Client: The target is a thioesterase from Porphyromonas.

Target sequence: MAPKSYLYISPTLIVRDYECDIQGVVNHANYLHYMEHARHQFLRIIGDSFSSKHGEGFDMFVTHAELDYHRSLRSDDTFVIGVTIDRKGPLLVVDEDVIRESDGVVVCSGRVHVAGVQDGRLTRGEYFDILMDYCDKHLKPLPFPCPSH

Starting minibinder sequence: MSKRSIKKVVKLLEKYGFEVFAEQMGVVRLYHPKYAIFAVIGKDVKPRNAIEIANEYVRVFIWLDKGVKENEEERKKFLEKIKKLLEKLVKNQ

In silico complex, binder last:
């Protein structure tokens, strides 16, 4: 089976005790925090290359999120987040897979839709076109094998 | 981390059957498909249960793929062999 390709793989993250419920597994809501962290790291790396236009009245908002929970993370587990992006009309679609490092298993699959707003008005995604073009020119897809057993 | 030191570690691991599957931002990730062993070079955070081999120029983590249960004793012996080879390589830099 072909490996899944990611545009960006986050640095390693460690589950903290306070992120877990009384069953000892990460509470489902914290996966959204992990995904947001990875998204911000990815955009910061890209943004450092384009000189910052952020704060000139341009804002980005998550307008839709969906998560599929496949396996659990426990305290002291380590994981990375694989990020891919695409377009849907005026929106940026960001897929974020939470991957447990011990066995390479995708424990949670996430997808968010991001809207761009300039001076209070929804854009047609012009910044996202610039972002996608930059990524296509400067980043190589990273095959990341999902180790089968 | 030294790019030269990272390349030496990658060459050693490839010699022994590891395959690079991702390289980004100074981090190189490898997998040994026969013995089901992960390796990563150039990151600061230790993966859970990983063995660390490091000097001032390079940091390597290796660990058994916990999703694979077969041949665990043979795989542990191979992991120990790789650990010793990496320790020797790192000591000589």
């Amino acid at each position: 089976m072909a490996p899944k390709s990611y545009l960006y793989i986050s640095p390693t993250l460690i589950v903290r005790d306070y992120e877990c419920d009384i069953q000892g597994v990460v509470n489902h809501a914290n996966y959204l925090h992990y995904m947001e962290h990875a998204r911000h790291q990815f955009l910061r790396i890209i943004g450092d290359s384009f000189s910052s236009k952020h704060g000139e009245g341009f804002d980005m908002f998550v307008t839709h999120a969906e998560l599929d929970y496949h396996r659990s993370l426990r305290s002291d587990d380590t994981f990375v987040i694989g990020v891919t992006i695409d377009r849907k009309g005026p929106l940026l679609v960001v897929d974020e897979d939470v991957i447990r490092e011990s066995d390479g298993v995708v424990v949670c699959s996430g997808r968010v839709h991001v809207a761009g707003v300039q001076d209070g008005r929804l854009t047609r995604g012009e910044y996202f076109d610039i972002l996608m073009d930059y990524c296509d020119k400067h980043l190589k897809p990273l095959p990341f094998p999902c180790p089968s057993h | 981390m030294s790019k030269r030191s990272i390349k030496k570690v990658v060459k050693l691991l490839e010699k022994y059957g590891f395959e690079v599957f991702a390289e980004q931002m100074g981090v190189v990730r490898l997998y040994h498909p026969k013995y089901a062993i992960f390796a990563v070079i150039g990151k600061d955070v230790k993966p859970r249960n990983a063995i660390e081999i490091a000097n001032e120029y390079v940091r390597v983590f290796i660990w058994l793929d916990k999703g694979v249960k077969e041949n665990e004793e043979e795989r542990k012996k191979f992991l120990e062999k790789i650990k010793k080879l990496l320790e020797k390589l790192v000591k000589n830099q």

Consultant: Every structure and outcome here is a computed prediction, not a laboratory measurement.

Client: The first round is L64R, in the binder's fifth strand, where Leu64 only grazes target Ser102. What's the predicted effect on binding?

Consultant: Negative. The variant has no reliable placement on the target. Leucine makes so little contact that its value may lie in supporting the binder's fold.

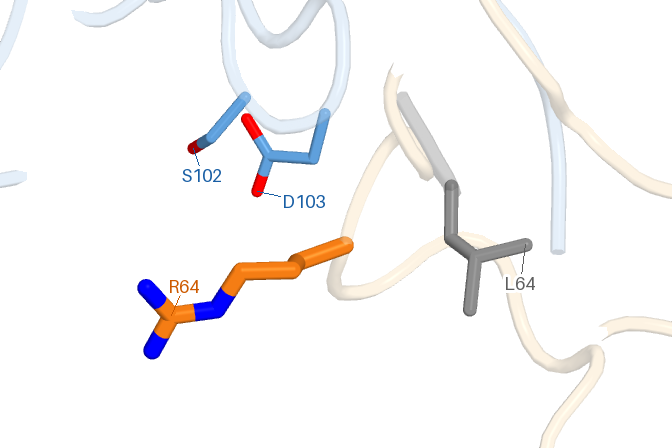
L64R overlaid on the earlier pose, with the old side chain gray, the new one orange, and target Ser102 and Asp103 blue. The close-ups each come from a single predicted structure, whose polar contacts are dashed; the discussion ignores those that don't recur across predictions.

Client: Gln24, in the binder's first strand, hydrogen-bonds to the target backbone at Leu7 and Ile9 and rests against Tyr8 and Leu142. True or false: Q24M weakens predicted binding.

Consultant: True, greatly, and no convincing complex emerges. Methionine is similar in length but lacks the amide, so those hydrogen bonds probably matter.

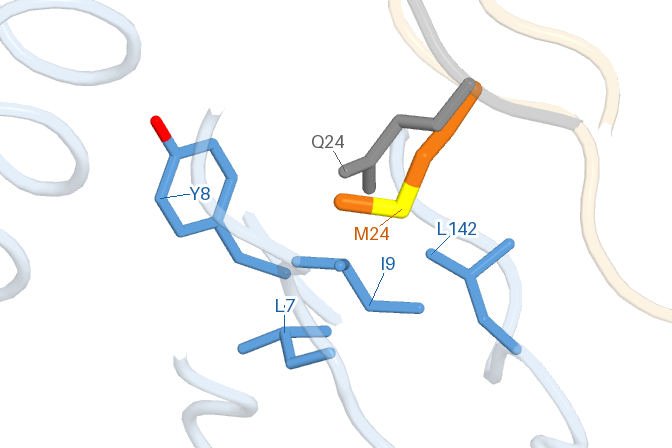
Q24M overlaid on the earlier pose, with target Leu7, Tyr8, Ile9 and Leu142.

Client: Tyr31, in the binder's second strand, lies against target Pro147. Does Y31F weaken or strengthen the modelled association?

Consultant: Weakens it sharply, leaving the docking uncertain. Only a hydroxyl is removed, and the proline contact doesn't explain so large a loss.

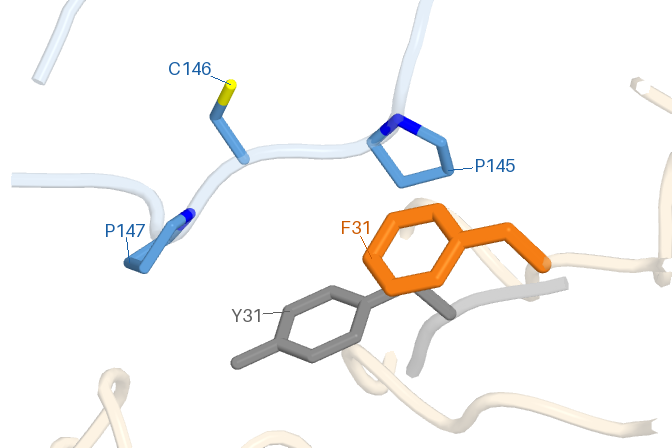
Y31F with target Pro145, Cys146 and Pro147.

Client: Consider R29V, in the same strand, where binder Arg29 forms a salt bridge with target Glu101. Does it raise, lower, or preserve predicted binding?

Consultant: Lowers it greatly, with no dependable pose. Short, uncharged valine presumably leaves the glutamate without its partner.

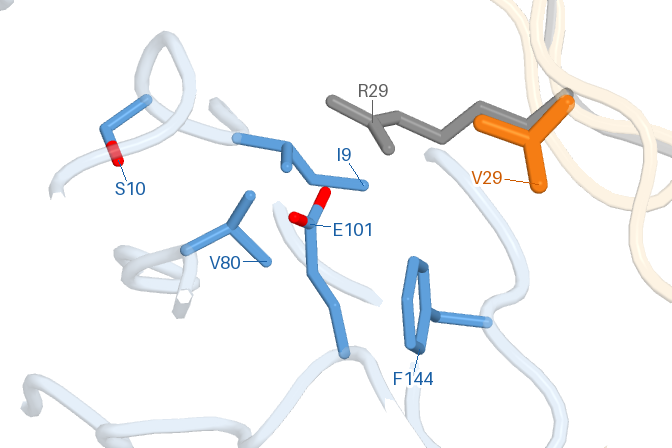
R29V overlaid on the earlier pose, with target Ile9, Val80, Glu101 and Phe144.

Client: Binder loop residue Arg48 touches target Asp76, pairs with Asp77 and hydrogen-bonds through its backbone to Thr78. What's the predicted effect of R48V?

Consultant: Negative. The binder's position becomes doubtful, probably because valine offers this acidic patch neither charge nor reach.

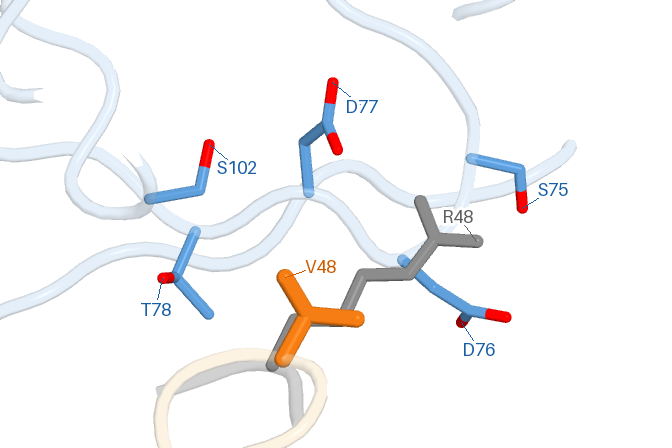
R48V with target Asp76, Asp77 and Thr78.

Client: Gly67, in a binder loop, makes a backbone hydrogen bond to target His149. True or false: G67E is expected to bind more weakly.

Consultant: True, by a wide margin, and the complex is unresolved. A side chain may crowd this spot or disfavor a backbone shape that glycine allows.

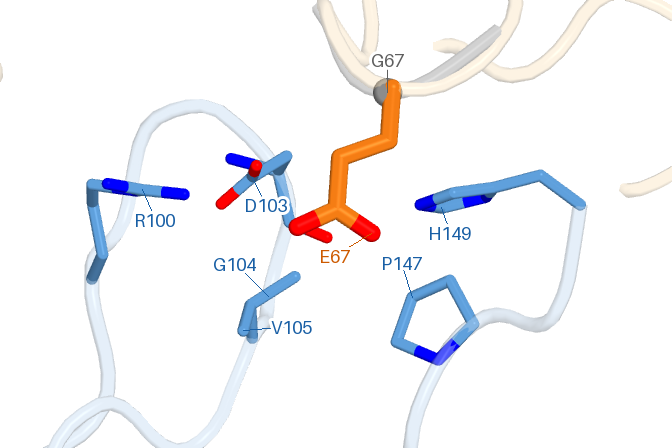
G67E overlaid on the earlier pose, with target Asp103, Pro147 and His149.

Client: G67N puts a neutral amide at that same contact with target His149. Does it weaken or strengthen the predicted association?

Consultant: Weakens it severely, again without a trustworthy arrangement. Negative charge alone therefore seems unlikely to explain the glutamate result.

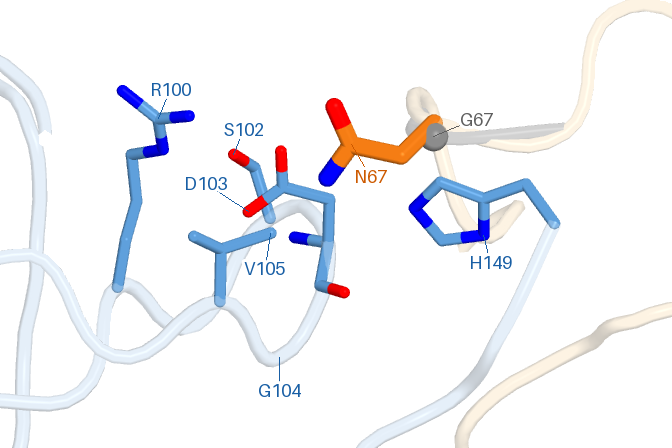
G67N overlaid on the earlier pose, with target Asp103, Gly104 and His149.

Client: Consider P47R, where binder loop residue Pro47 leans on target Glu101. Does it raise, lower, or preserve computed binding?

Consultant: Lowers it steeply, and no clear binding mode remains. Despite the nearby acid, arginine may be too bulky here.

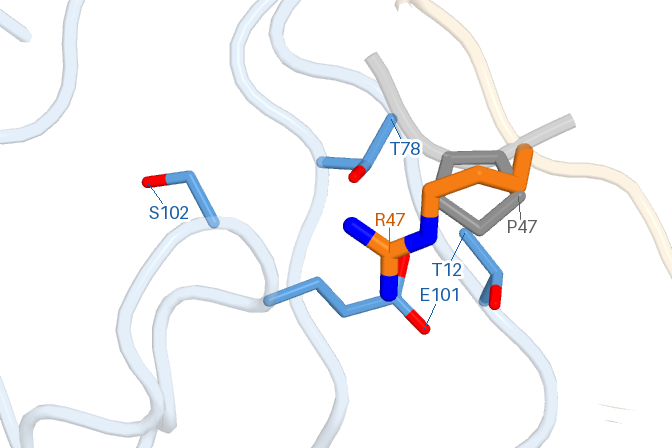
P47R overlaid on the earlier pose, with target Thr12, Thr78 and Glu101.

Client: G67K puts a positive charge on the binder loop position bonded to target His149. What's the predicted effect?

Consultant: Strongly negative, with no settled placement. Acidic, neutral and basic replacements all lose, suggesting that glycine's size or flexibility is what counts. The starting design remains the incumbent.

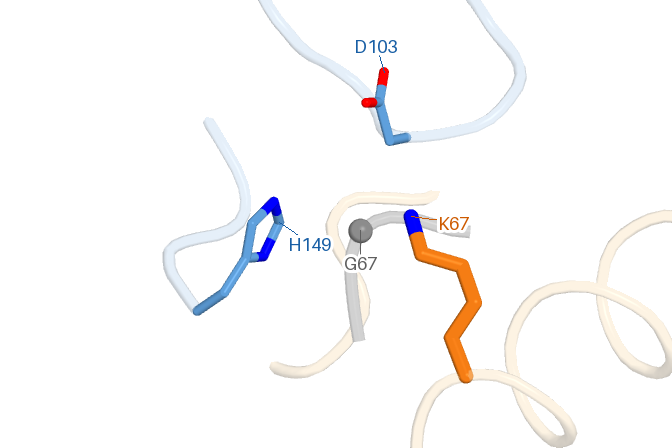
G67K overlaid on the earlier pose, with target Asp103 and His149.

Client: Binder loop residue Asp65 only brushes target Ser102, Asp103 and Pro147. True or false: D65Q weakens predicted binding.

Consultant: False, predicted binding is much stronger, and this becomes the incumbent. Gln65 nestles against target Asp103 and hydrogen-bonds to its backbone, while binder Phe38 loses contact with that residue. The change probably replaces repulsion between two acids with a useful bond.

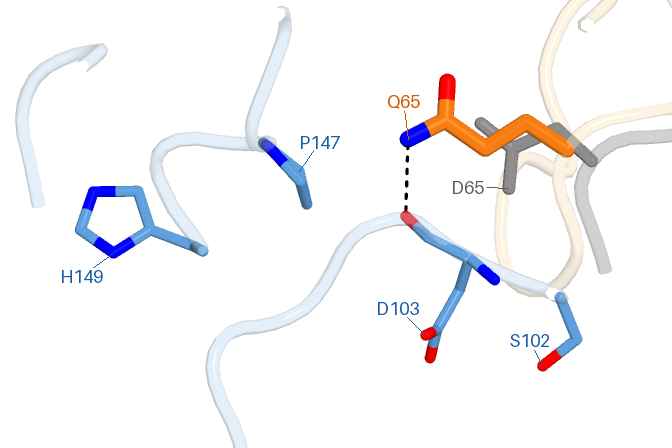
D65Q with target Ser102, Asp103, Pro147 and His149.

Client: In this incumbent, Phe38 in the binder's third strand sits against target Pro145. Does F38M weaken or strengthen the modelled association?

Consultant: Weakens it. Methionine reaches target Phe144 and Pro145, but binder Trp63 loses its hydrogen bond to target Glu101 and its contact with Ser102. The rigid ring may help keep the neighboring interface aligned.

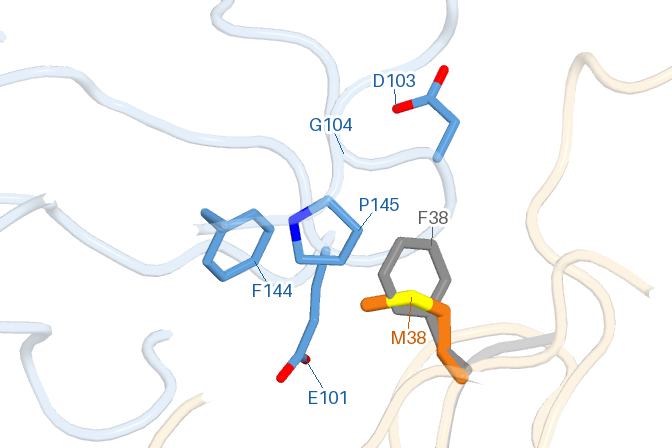
F38M with target Glu101, Phe144 and Pro145.

Client: Consider F38N, at the same contact with target Pro145. Does it raise, lower, or preserve expected binding?

Consultant: Lowers it greatly, leaving no credible pose. Small, polar asparagine fares worse than methionine, which suggests a need for hydrophobic bulk.

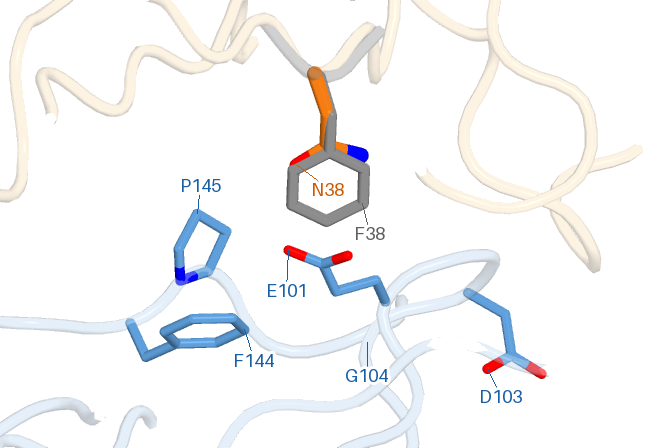
F38N with target Asp103, Phe144 and Pro145.

Client: P47N replaces the binder loop proline beside target Glu101. What's the predicted effect?

Consultant: Positive. It joins D65Q in the incumbent. Asn47 rests against target Thr78 instead, so a compact polar residue may fit where the long arginine cannot.

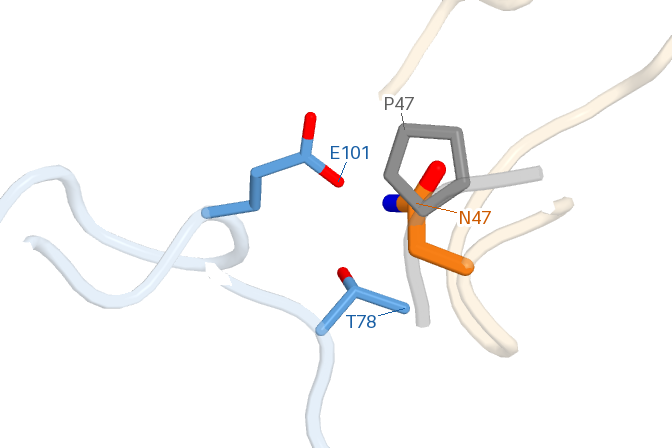
P47N with target Thr78 and Glu101.

Client: Next door, binder Arg48 now hydrogen-bonds to the backbone of target Ser75, touches Asp76 and forms a salt bridge with Asp77. True or false: R48S weakens predicted binding.

Consultant: True, drastically. Serine keeps no lasting target contact, although binder Gln24 gains one with target Leu142. As with valine, losing the long, positive side chain is the likely cause.

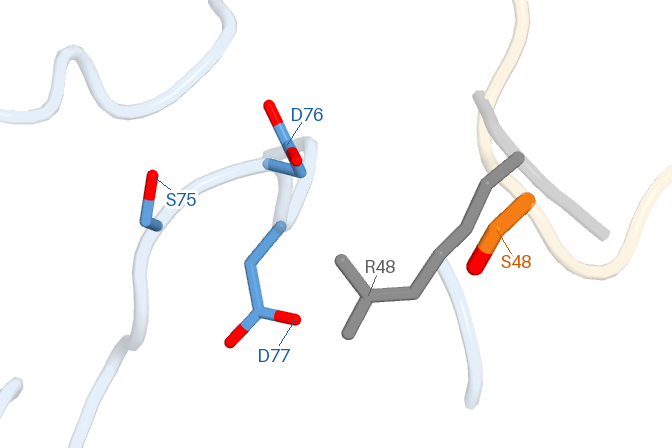
R48S with target Ser75, Asp76 and Asp77.

Client: Trp63, in the binder's fifth strand, presses on target Glu101 and hydrogen-bonds to its backbone. Does W63N weaken or strengthen the computed association?

Consultant: Weakens it greatly, and the binder cannot be placed reliably. Asparagine can donate a hydrogen bond, but probably lacks the indole ring's reach and surface.

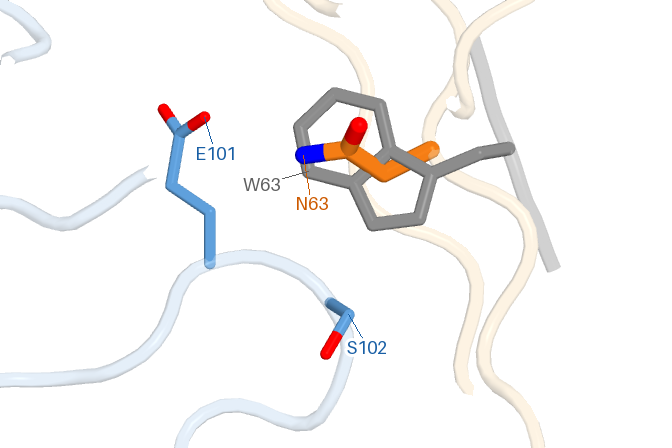
W63N overlaid on the earlier pose, with target Glu101 and Ser102.

Client: Consider K46Q, where binder loop residue Lys46 just skims target Ile14 and Thr78. Does it raise, lower, or preserve predicted binding?

Consultant: Raises it, so the incumbent takes this change too. Gln46 makes only glancing contact with target Thr78, and the contacts don't explain the gain.

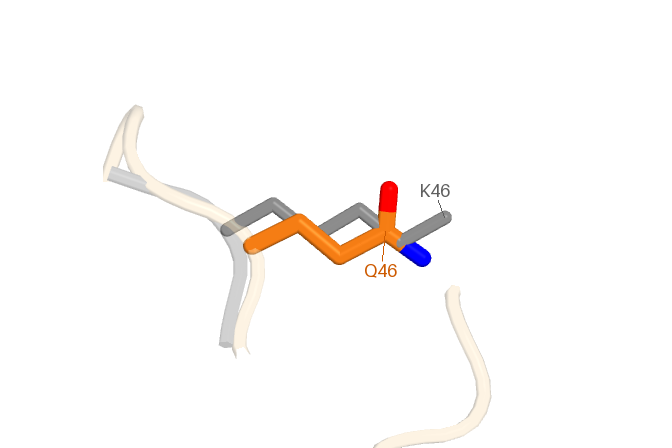
K46Q, with no target residue close enough to draw.

Client: Glu23, in the binder's first strand, has no persistent target contact. What's the predicted effect of E23D?

Consultant: Neutral, so the incumbent stays. Aspartate has no steady contact either. Binder Phe21 trades target Pro143 for Ile9, while binder Ala22 and Phe38 lose target Leu142 and Phe144, respectively. Shortening an acid that sits off the interface probably matters little.

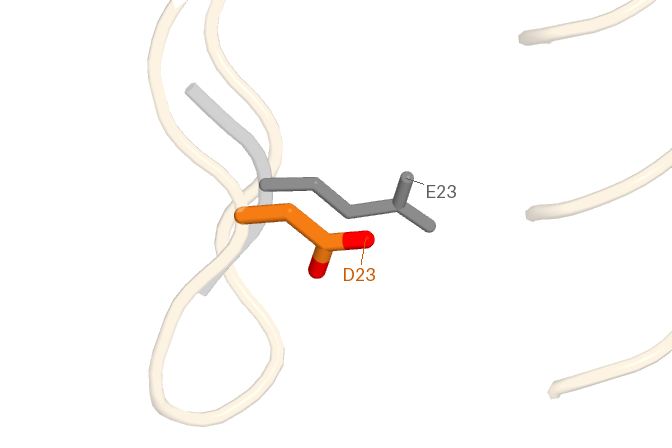
E23D, with no target residue close enough to draw.

Client: Binder Trp63 now lies against target Glu101 and Ser102, hydrogen-bonding to the backbone of both. True or false: W63Y weakens predicted binding.

Consultant: True, severely, with no well-defined complex. Even an aromatic hydrogen-bond donor falls short, so tryptophan's particular shape and donor position seem to matter.

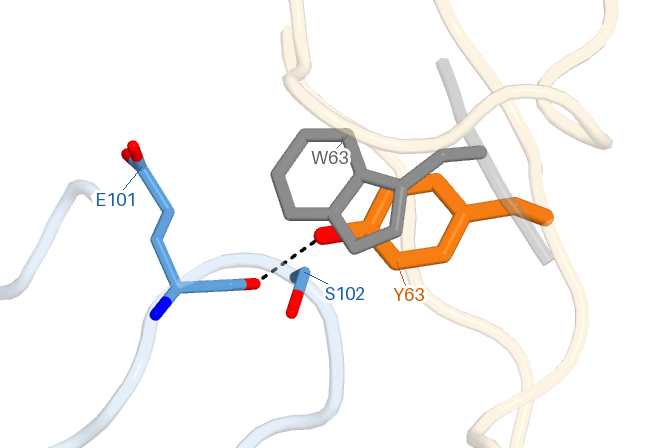
W63Y with target Glu101 and Ser102.

Client: Which design is best overall?

Consultant: The one carrying D65Q, P47N and K46Q. It is predicted to bind far better than the start, with a confidently modelled interface.

Its sequence: MSKRSIKKVVKLLEKYGFEVFAEQMGVVRLYHPKYAIFAVIGKDVQNRNAIEIANEYVRVFIWLQKGVKENEEERKKFLEKIKKLLEKLVKNQ

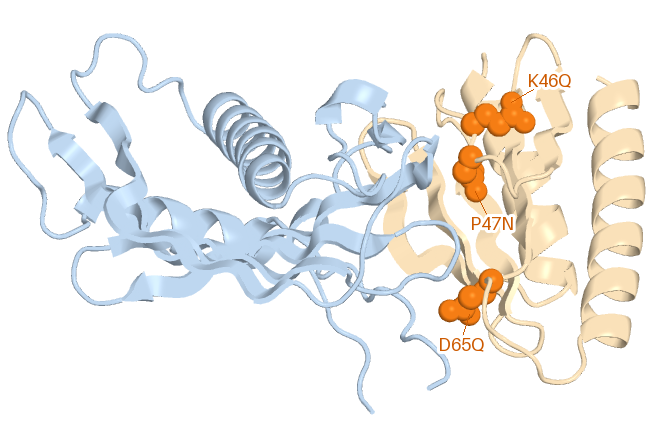
The final complex, target pale blue and binder pale orange, with side chains that differ from the start as orange spheres.

Client: What does this target want from a binder?

Consultant: The predictions favor side chains that hydrogen-bond to the target's backbone: binder Gln24 at target Ile9, binder Trp63 at target Glu101 and Ser102, and binder Gln65 at target Asp103. They also favor arginines facing acids, with binder Arg29 at target Glu101 and binder Arg48 near target Asp76 and Asp77.

The target's hydrophobic stretch around Phe144 and Pro145 is covered by the binder's aromatic Phe21, Tyr31 and Phe38, although Phe21 is never varied. In the binder's loops, the predictions prefer glutamine at 46, asparagine at 47 and glycine at 67.

They disfavor aspartate at binder position 65, arginine at 47 or 64, and small neutral replacements for Arg29 or Arg48. Even mild-looking swaps such as Q24M, Y31F and W63Y carry large predicted costs.